Researcher: The target is the Type I restriction enzyme R protein N-terminal domain-containing protein from Protofrankia.

Target sequence: MERAVANTDEVESGAPDPDAPLESIAEDEIFDYITGRPVKQTEKEKVRQRVARALFHEYGIAVDDMQPDFPIPAGAGAERRRVRKADIAVFAHEASHTVENLRRVVVCKPEPKTTKVAKIRSHEQAQKDLDELQELMGYEDLPQLRYGLWTNDHDLFFLYKDVHRFGVNFEPRADWPLADESVGSRSVGRLHGPAAPRRGVQAEDQLPALSQLHPR

Starting minibinder: QRMSRRELRREIRNIRRRIARLEAEWQRDVAAARSSGNRPGYRRISRFYRKRLDKLYEQLNRLLRQLR

In silico complex, binder last:
Amino acid sequence: MERAVANTDEVESGAPDPDAPLESIAEDEIFDYITGRPVKQTEKEKVRQRVARALFHEYGIAVDDMQPDFPIPAGAGAERRRVRKADIAVFAHEASHTVENLRRVVVCKPEPKTTKVAKIRSHEQAQKDLDELQELMGYEDLPQLRYGLWTNDHDLFFLYKDVHRFGVNFEPRADWPLADESVGSRSVGRLHGPAAPRRGVQAEDQLPALSQLHPR
Amino acid sequence: QRMSRRELRREIRNIRRRIARLEAEWQRDVAAARSSGNRPGYRRISRFYRKRLDKLYEQLNRLLRQLR
Repeated sequence: MERAVANTDEVESGAPDPDAPLESIAEDEIFDYITGRPVKQTEKEKVRQRVARALFHEYGIAVDDMQPDFPIPAGAGAERRRVRKADIAVFAHEASHTVENLRRVVVCKPEPKTTKVAKIRSHEQAQKDLDELQELMGYEDLPQLRYGLWTNDHDLFFLYKDVHRFGVNFEPRADWPLADESVGSRSVGRLHGPAAPRRGVQAEDQLPALSQLHPR
Repeated sequence: QRMSRRELRREIRNIRRRIARLEAEWQRDVAAARSSGNRPGYRRISRFYRKRLDKLYEQLNRLLRQLR
């Protein structure tokens, strides 16, 4: 109960204070829900703002436990020059914003321009989207990271990082746990699929719910 | 159309109050659905609130741009 109360404290939220000083913004800016500062308005940024609000109101994740544009350590090898960032990082409640405390990551993409495009997704495209999220989550120095979300505000791809003694498996999920739910307990018993899924390929075989996330 | 600065300040305050009220309602409705174990239900609840909040934030941003 105490954690839920802390997660519902509107004083901690990014929601606007009706009595806050009036600050103008530029024509190409919006306020960032997480930091409270102006950011450039792009289609991707609009998605990030909507997701940030949903993380707080739907999942109970405190705004102070979120950080936009969090850098993910580069892996060894060919990708070390590319700085990867989580569009939203979620940390352990009231913890410092470090890789050791990182629990969840979000990849945000611009909203599709038409609903036809959002409704017509190939398995190949869905797999590429999950591969991108999986690559972000798979860097070796992320010891506590378990949950990922890829979204363009029409599609929601949830990924669970199942860490065990002999390696890591990535498993598609229908949702994330709420902030006050135990990490991973509900999902472990249900993930033995009909054919022990292979990493990367399994995402294609287990995306039966993609269309159910489109608004009508 | 064009509002005076006093009118803008009043409208911005009103929109901020509406946003705060709607967000509190969202959290309350999700908490109720969560307590009943109705997980698909709170997704529908969240879609309703996201749409309405998106409109209010757009309206707020338009008013804030006019303060210049």

Modeller: All structures and binding effects here are computed, not measured, and may be mistaken.

Researcher: What do E23D and L64I do together? On the binder's first helix, Glu23 hydrogen-bonds to target His57; on its second, Leu64 rests against target Ile25 and Phe31.

Modeller: Predicted affinity falls, so the start remains the baseline. Asp23 and Ile64 keep those partners, but the binder shifts and loses neighbouring contacts with target Ser24, Ile25 and Glu27. Either the shorter acid or the branched isoleucine could be responsible.

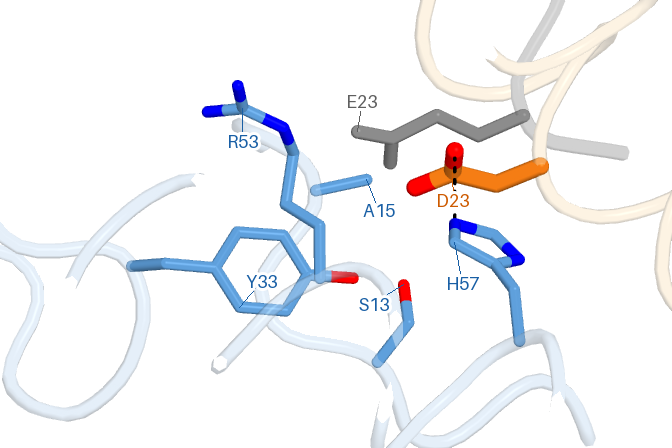
E23D near target Ala15 and His57, with the old side chain gray, the new one orange and target residues blue. Each close-up shows one of several predicted models, with close polar atoms joined by dashes; the text goes by what most predictions agree on, which may be fewer bonds.

Researcher: And R65F? Binder Arg65 lies against target Ile25 and Glu27, and hydrogen-bonds to Gln41 and the backbone of Glu27 and Glu29.

Modeller: Predicted affinity holds level, and Arg65 stays. The ring settles on target Ala26 and Glu27, perhaps making up for the lost hydrogen bonds.

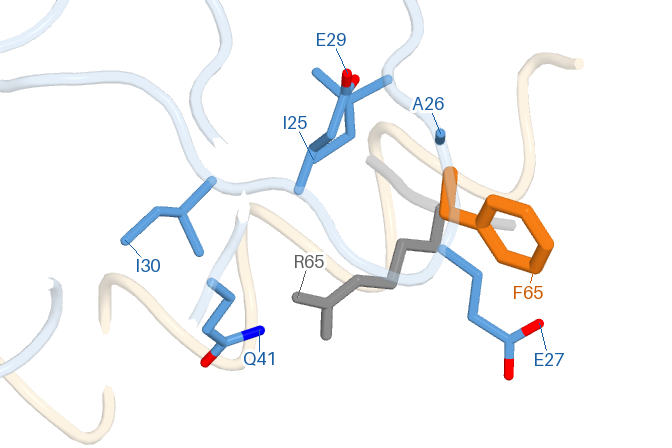
R65F beside target Ala26, Glu27 and Glu29.

Researcher: What about L64H, at the leucine touching target Ile25 and Phe31?

Modeller: Predicted affinity rises, making this the baseline. His64 keeps that packing and hydrogen-bonds to the backbone of target Glu23, while its own backbone bonds to that of Ile25. A polar ring probably suits a site where greasy side chains adjoin exposed loop backbone.

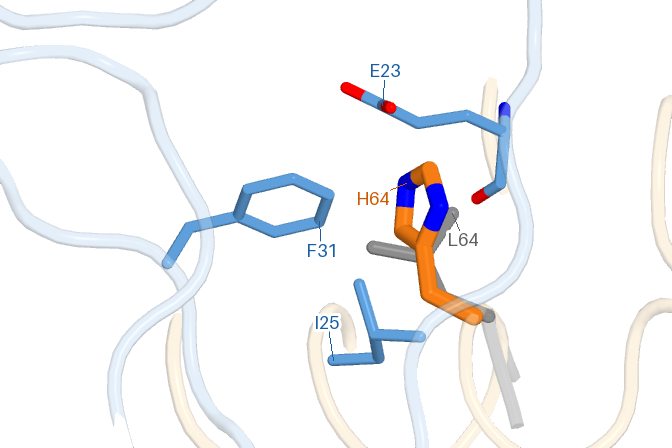
L64H with target Glu23, Ile25 and Phe31.

Researcher: Suppose D54W comes with H64N. Binder Asp54 forms salt bridges with target Arg50 and Arg53, and His64 holds that loop.

Modeller: Predicted affinity falls steeply, with no reliable binding arrangement, so neither is kept. Losing the charge pairing or the histidine's packing could each explain it.

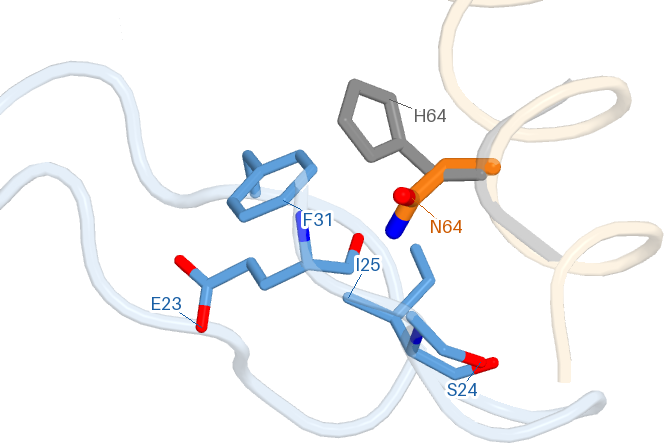
H64N laid onto the earlier design's pose, near target Glu23, Ile25 and Phe31.

Researcher: How about I12F with E58L? Binder Ile12 touches target Leu22, while binder Glu58 only grazes target Arg50.

Modeller: The mutant is dropped after a large fall in predicted affinity. It has no dependable modelled placement, so contacts cannot say why.

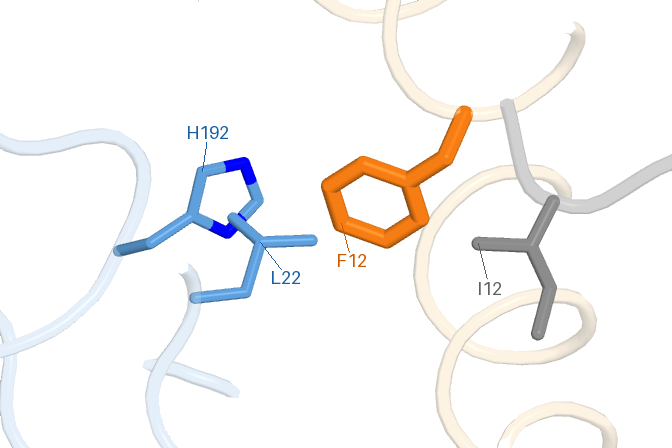
I12F near target Leu22 and His192.

Researcher: What if I12D, at that Leu22 contact, joins N61T? Binder Asn61 sits on target Ile30 and hydrogen-bonds to the backbone of Phe31.

Modeller: Predicted affinity falls, and the baseline stands. Asp12 still meets Leu22, though a charge is probably a poor partner for leucine. Thr61 touches Ile30 without the backbone bond, and binder His64 loses its bond to target Ile25.

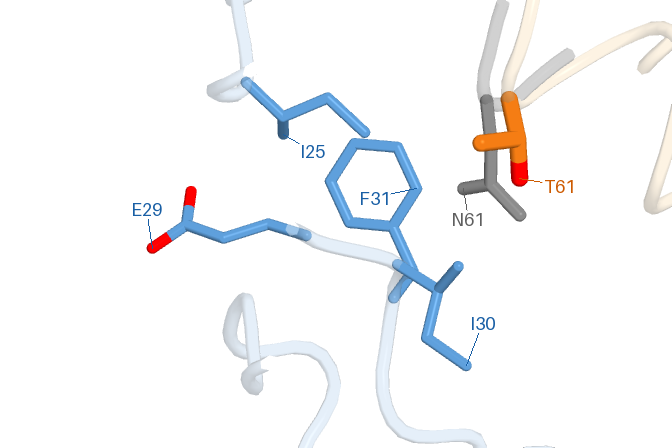
N61T beside target Ile30 and Phe31.

Researcher: What does W26F do? This first-helix tryptophan leans on target His57.

Modeller: It raises predicted affinity and is carried forward. Phe26 reaches target Glu58 as well as His57, and binder Tyr42 gains a hydrogen bond to Glu58. The smaller ring may let the binder seat better on this target helix.

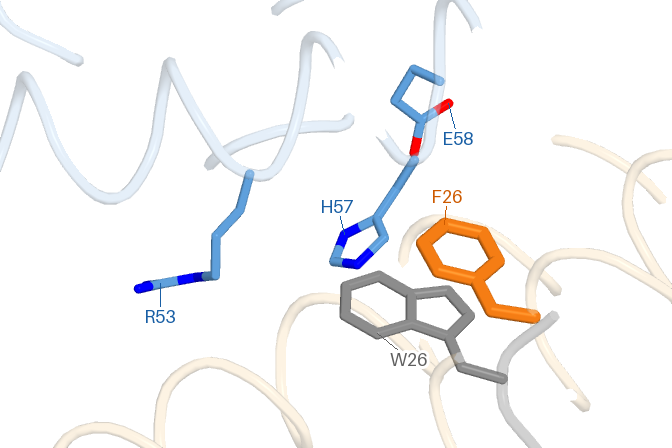
W26F with target Arg53, His57 and Glu58.

Researcher: And Q27T with Y57F? Binder Gln27 touches target Phe56, and binder Tyr57 lies against target Tyr33 and Arg53.

Modeller: Predicted affinity rises, and both enter the baseline. Thr27 just brushes target His57, while Phe57 keeps its partners and adds target Pro16. Shedding the hydroxyl may suit that partly nonpolar patch, but the credit cannot be divided.

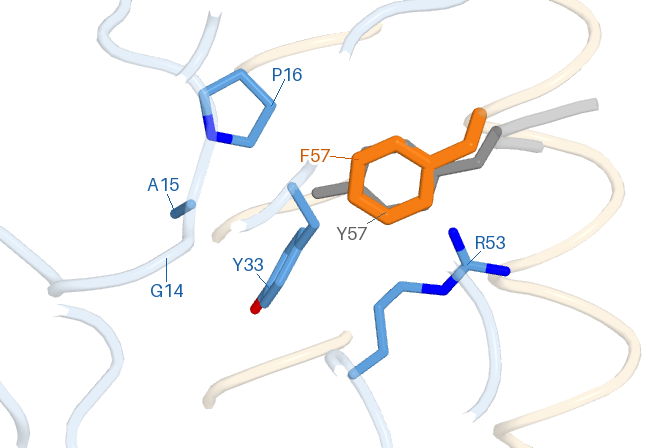
Y57F among target Pro16, Tyr33 and Arg53.

Researcher: Binder Ser46, on the second helix, hydrogen-bonds to target Glu58. What happens with S46R?

Modeller: Predicted affinity is about unchanged, so serine stays. Arg46 makes a salt bridge with Glu58, but the binder moves off target Ala209 and Leu213, possibly cancelling any gain.

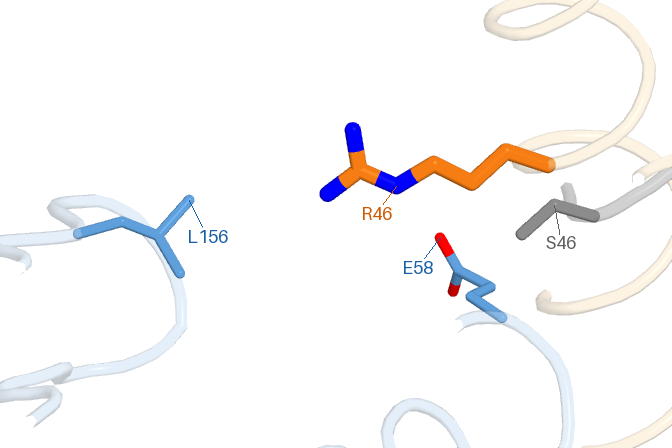
S46R near target Glu58 and Leu156.

Researcher: And R43N, where binder Arg43 rests on target Gln212?

Modeller: Little changes in predicted affinity, and the mutation is left out. Asn43 finds no lasting partner, suggesting the original contact contributes little.

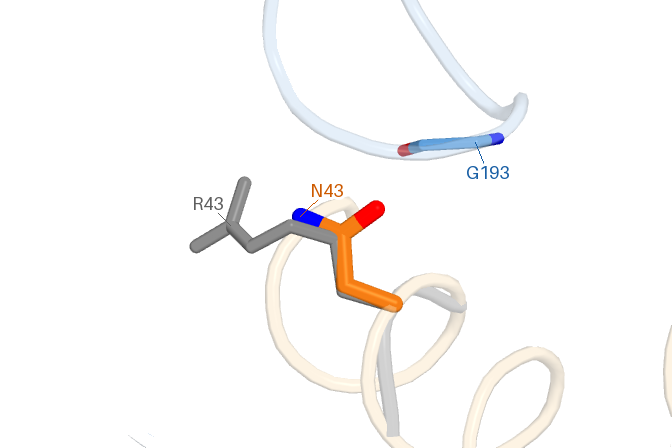
R43N near target Gly193, with the old binder laid onto the new pose.

Researcher: What about S46H, again replacing the serine bonded to target Glu58?

Modeller: Here predicted affinity falls sharply, and serine is retained. His46 touches Glu58 without bonding, and binder Phe26 and Tyr42 lose their hold on it. A rigid ring may crowd a spot that accepts small serine or flexible arginine.

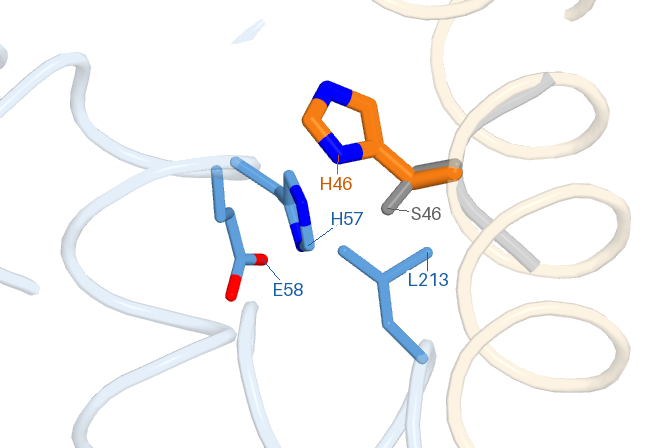
S46H near target His57 and Glu58, with the old binder laid onto the new pose.

Researcher: How does R65E fare, at the arginine bonded to the backbone of target Glu27 and Glu29?

Modeller: Predicted affinity falls a long way, so Arg65 remains. Glu65 sits close to target Glu27, and the shifted binder loses contacts at target Glu58. Since phenylalanine is tolerated, repulsion is a likelier cause than the missing hydrogen bonds.

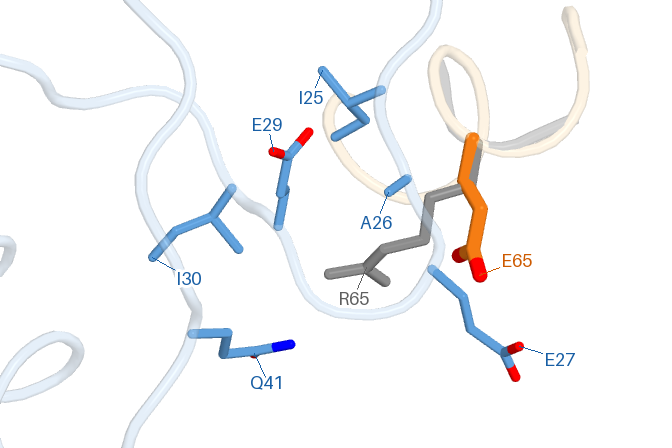
R65E beside target Glu27 and Glu29.

Researcher: And A31F? Binder Ala31, on the first helix, has no consistent target contact.

Modeller: Predicted affinity hardly moves, and alanine stays. The ring finds no stable partner either, so its bulk seems to offer nothing.

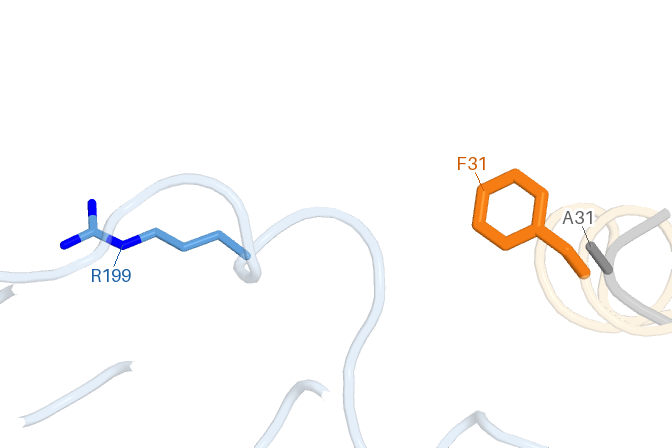
A31F with target Arg199.

Researcher: Take R39L with R50D. Binder Arg39 touches target Leu207; binder Arg50 pairs with target Glu58 and lies against Leu213.

Modeller: A large fall in predicted affinity leaves the baseline in place. Leu39 merely skims target His192. Asp50 gives up the salt bridge and scarcely reaches target Arg50 and Arg53. The charge reversal is a plausible cause, though it is not isolated.

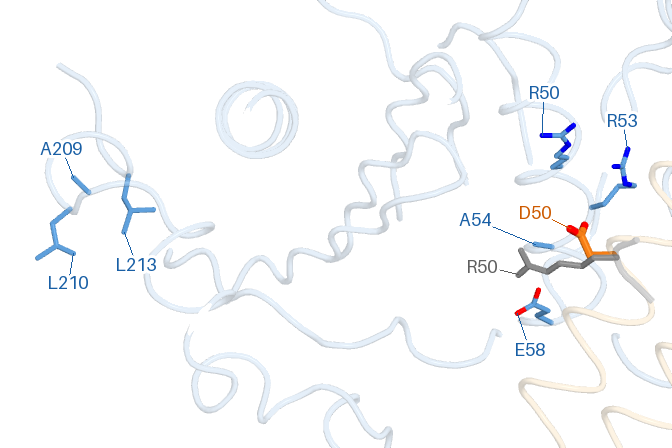
R50D near target Arg50, Arg53 and Glu58.

Researcher: What of T27Q with N61I? Binder Thr27 brushes target His57; Asn61 touches target Ile25 and Ile30 and bonds to Phe31's backbone.

Modeller: Predicted affinity falls heavily, and neither is adopted. Gln27 gains a hydrogen bond to target Phe56's backbone. Ile61 keeps the packing, but its side chain cannot hydrogen-bond, and binder His64 loses its bond to Ile25. Those losses may outweigh the gain.

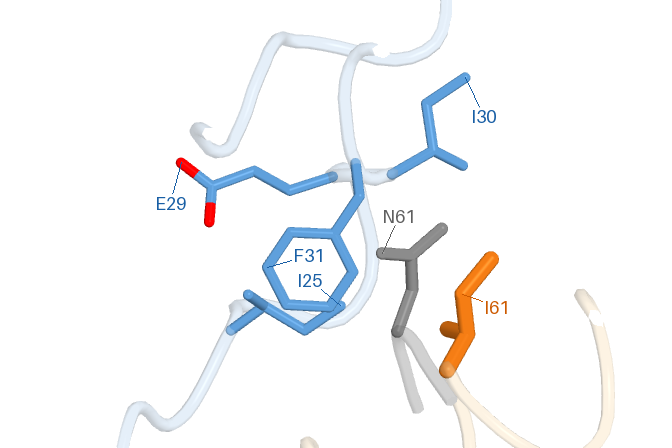
N61I among target Ile25, Ile30 and Phe31.

Researcher: And F26Y with R34W? Binder Phe26 covers target His57 and Glu58, and Arg34, further along the helix, touches target Leu178.

Modeller: With this pair predicted affinity rises, giving a new baseline. Tyr26 adds a hydrogen bond to Glu58, and Trp34 lies against target Arg190, a favourable partner for an aromatic ring. Binder Arg13 also gains a salt bridge with target Asp19. Either mutation, or both, could be helping.

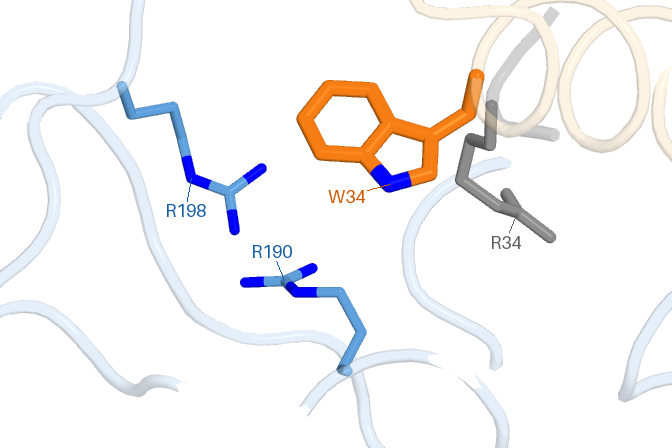
R34W near target Arg190 and Arg198, with the old binder laid onto the new pose.

Researcher: What about A31V with N61L? Binder Ala31 has no regular partner, and Asn61 holds target Ile30 and Phe31's backbone.

Modeller: Predicted affinity falls markedly, so both are discarded. Val31 only grazes target Arg190. Leu61 touches Ile25 and Ile30 but lacks the backbone bond, and binder His64 and Arg65 come away from Ile25. Every mutant replacing Asn61 fares worse, which implicates it, although each carries another mutation.

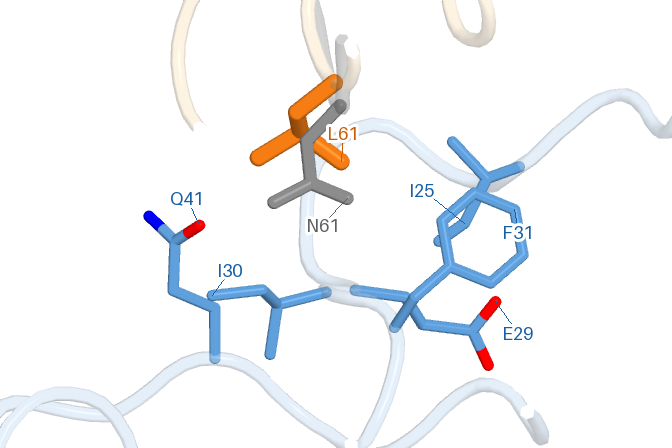
N61L among target Ile25, Ile30 and Phe31.

Researcher: Which design is best overall?

Modeller: The one carrying W26Y, Q27T, R34W, Y57F and L64H. Its predicted affinity is far above the start's, and its interface is modelled with confidence.

Final sequence: QRMSRRELRREIRNIRRRIARLEAEYTRDVAAAWSSGNRPGYRRISRFYRKRLDKLFEQLNRLHRQLR

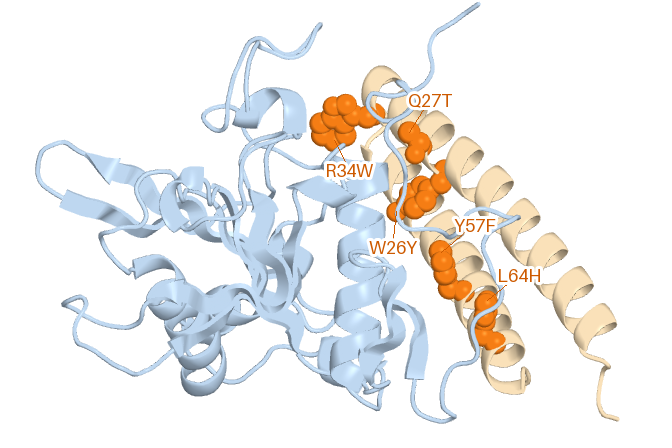
The final complex, with the target pale blue, the binder pale orange and side chains that differ from the start as orange spheres.

Researcher: So what does this target want from a binder?

Modeller: The predictions favor side chains that both pack and hydrogen-bond along the target's stretch from Glu23 to Phe31: binder His64, probably Asn61, and Arg65, though phenylalanine also serves at 65. Around target His57 and Glu58, they favor a ring smaller than tryptophan at binder position 26, with Tyr42, Ser46 and Arg50 as polar partners for the glutamate.

With less direct evidence, they support keeping binder Asp54 against target Arg50 and Arg53, binder Glu23 at His57, and Ile12 on Leu22. Binder Thr27, Trp34 and Phe57 are also preferred, though each arrives in a pair.

They argue against an acid at binder position 65 and histidine at 46. More tentatively, they also disfavor an acid at 50, and trading Asn61's backbone bond for hydrophobic packing alone.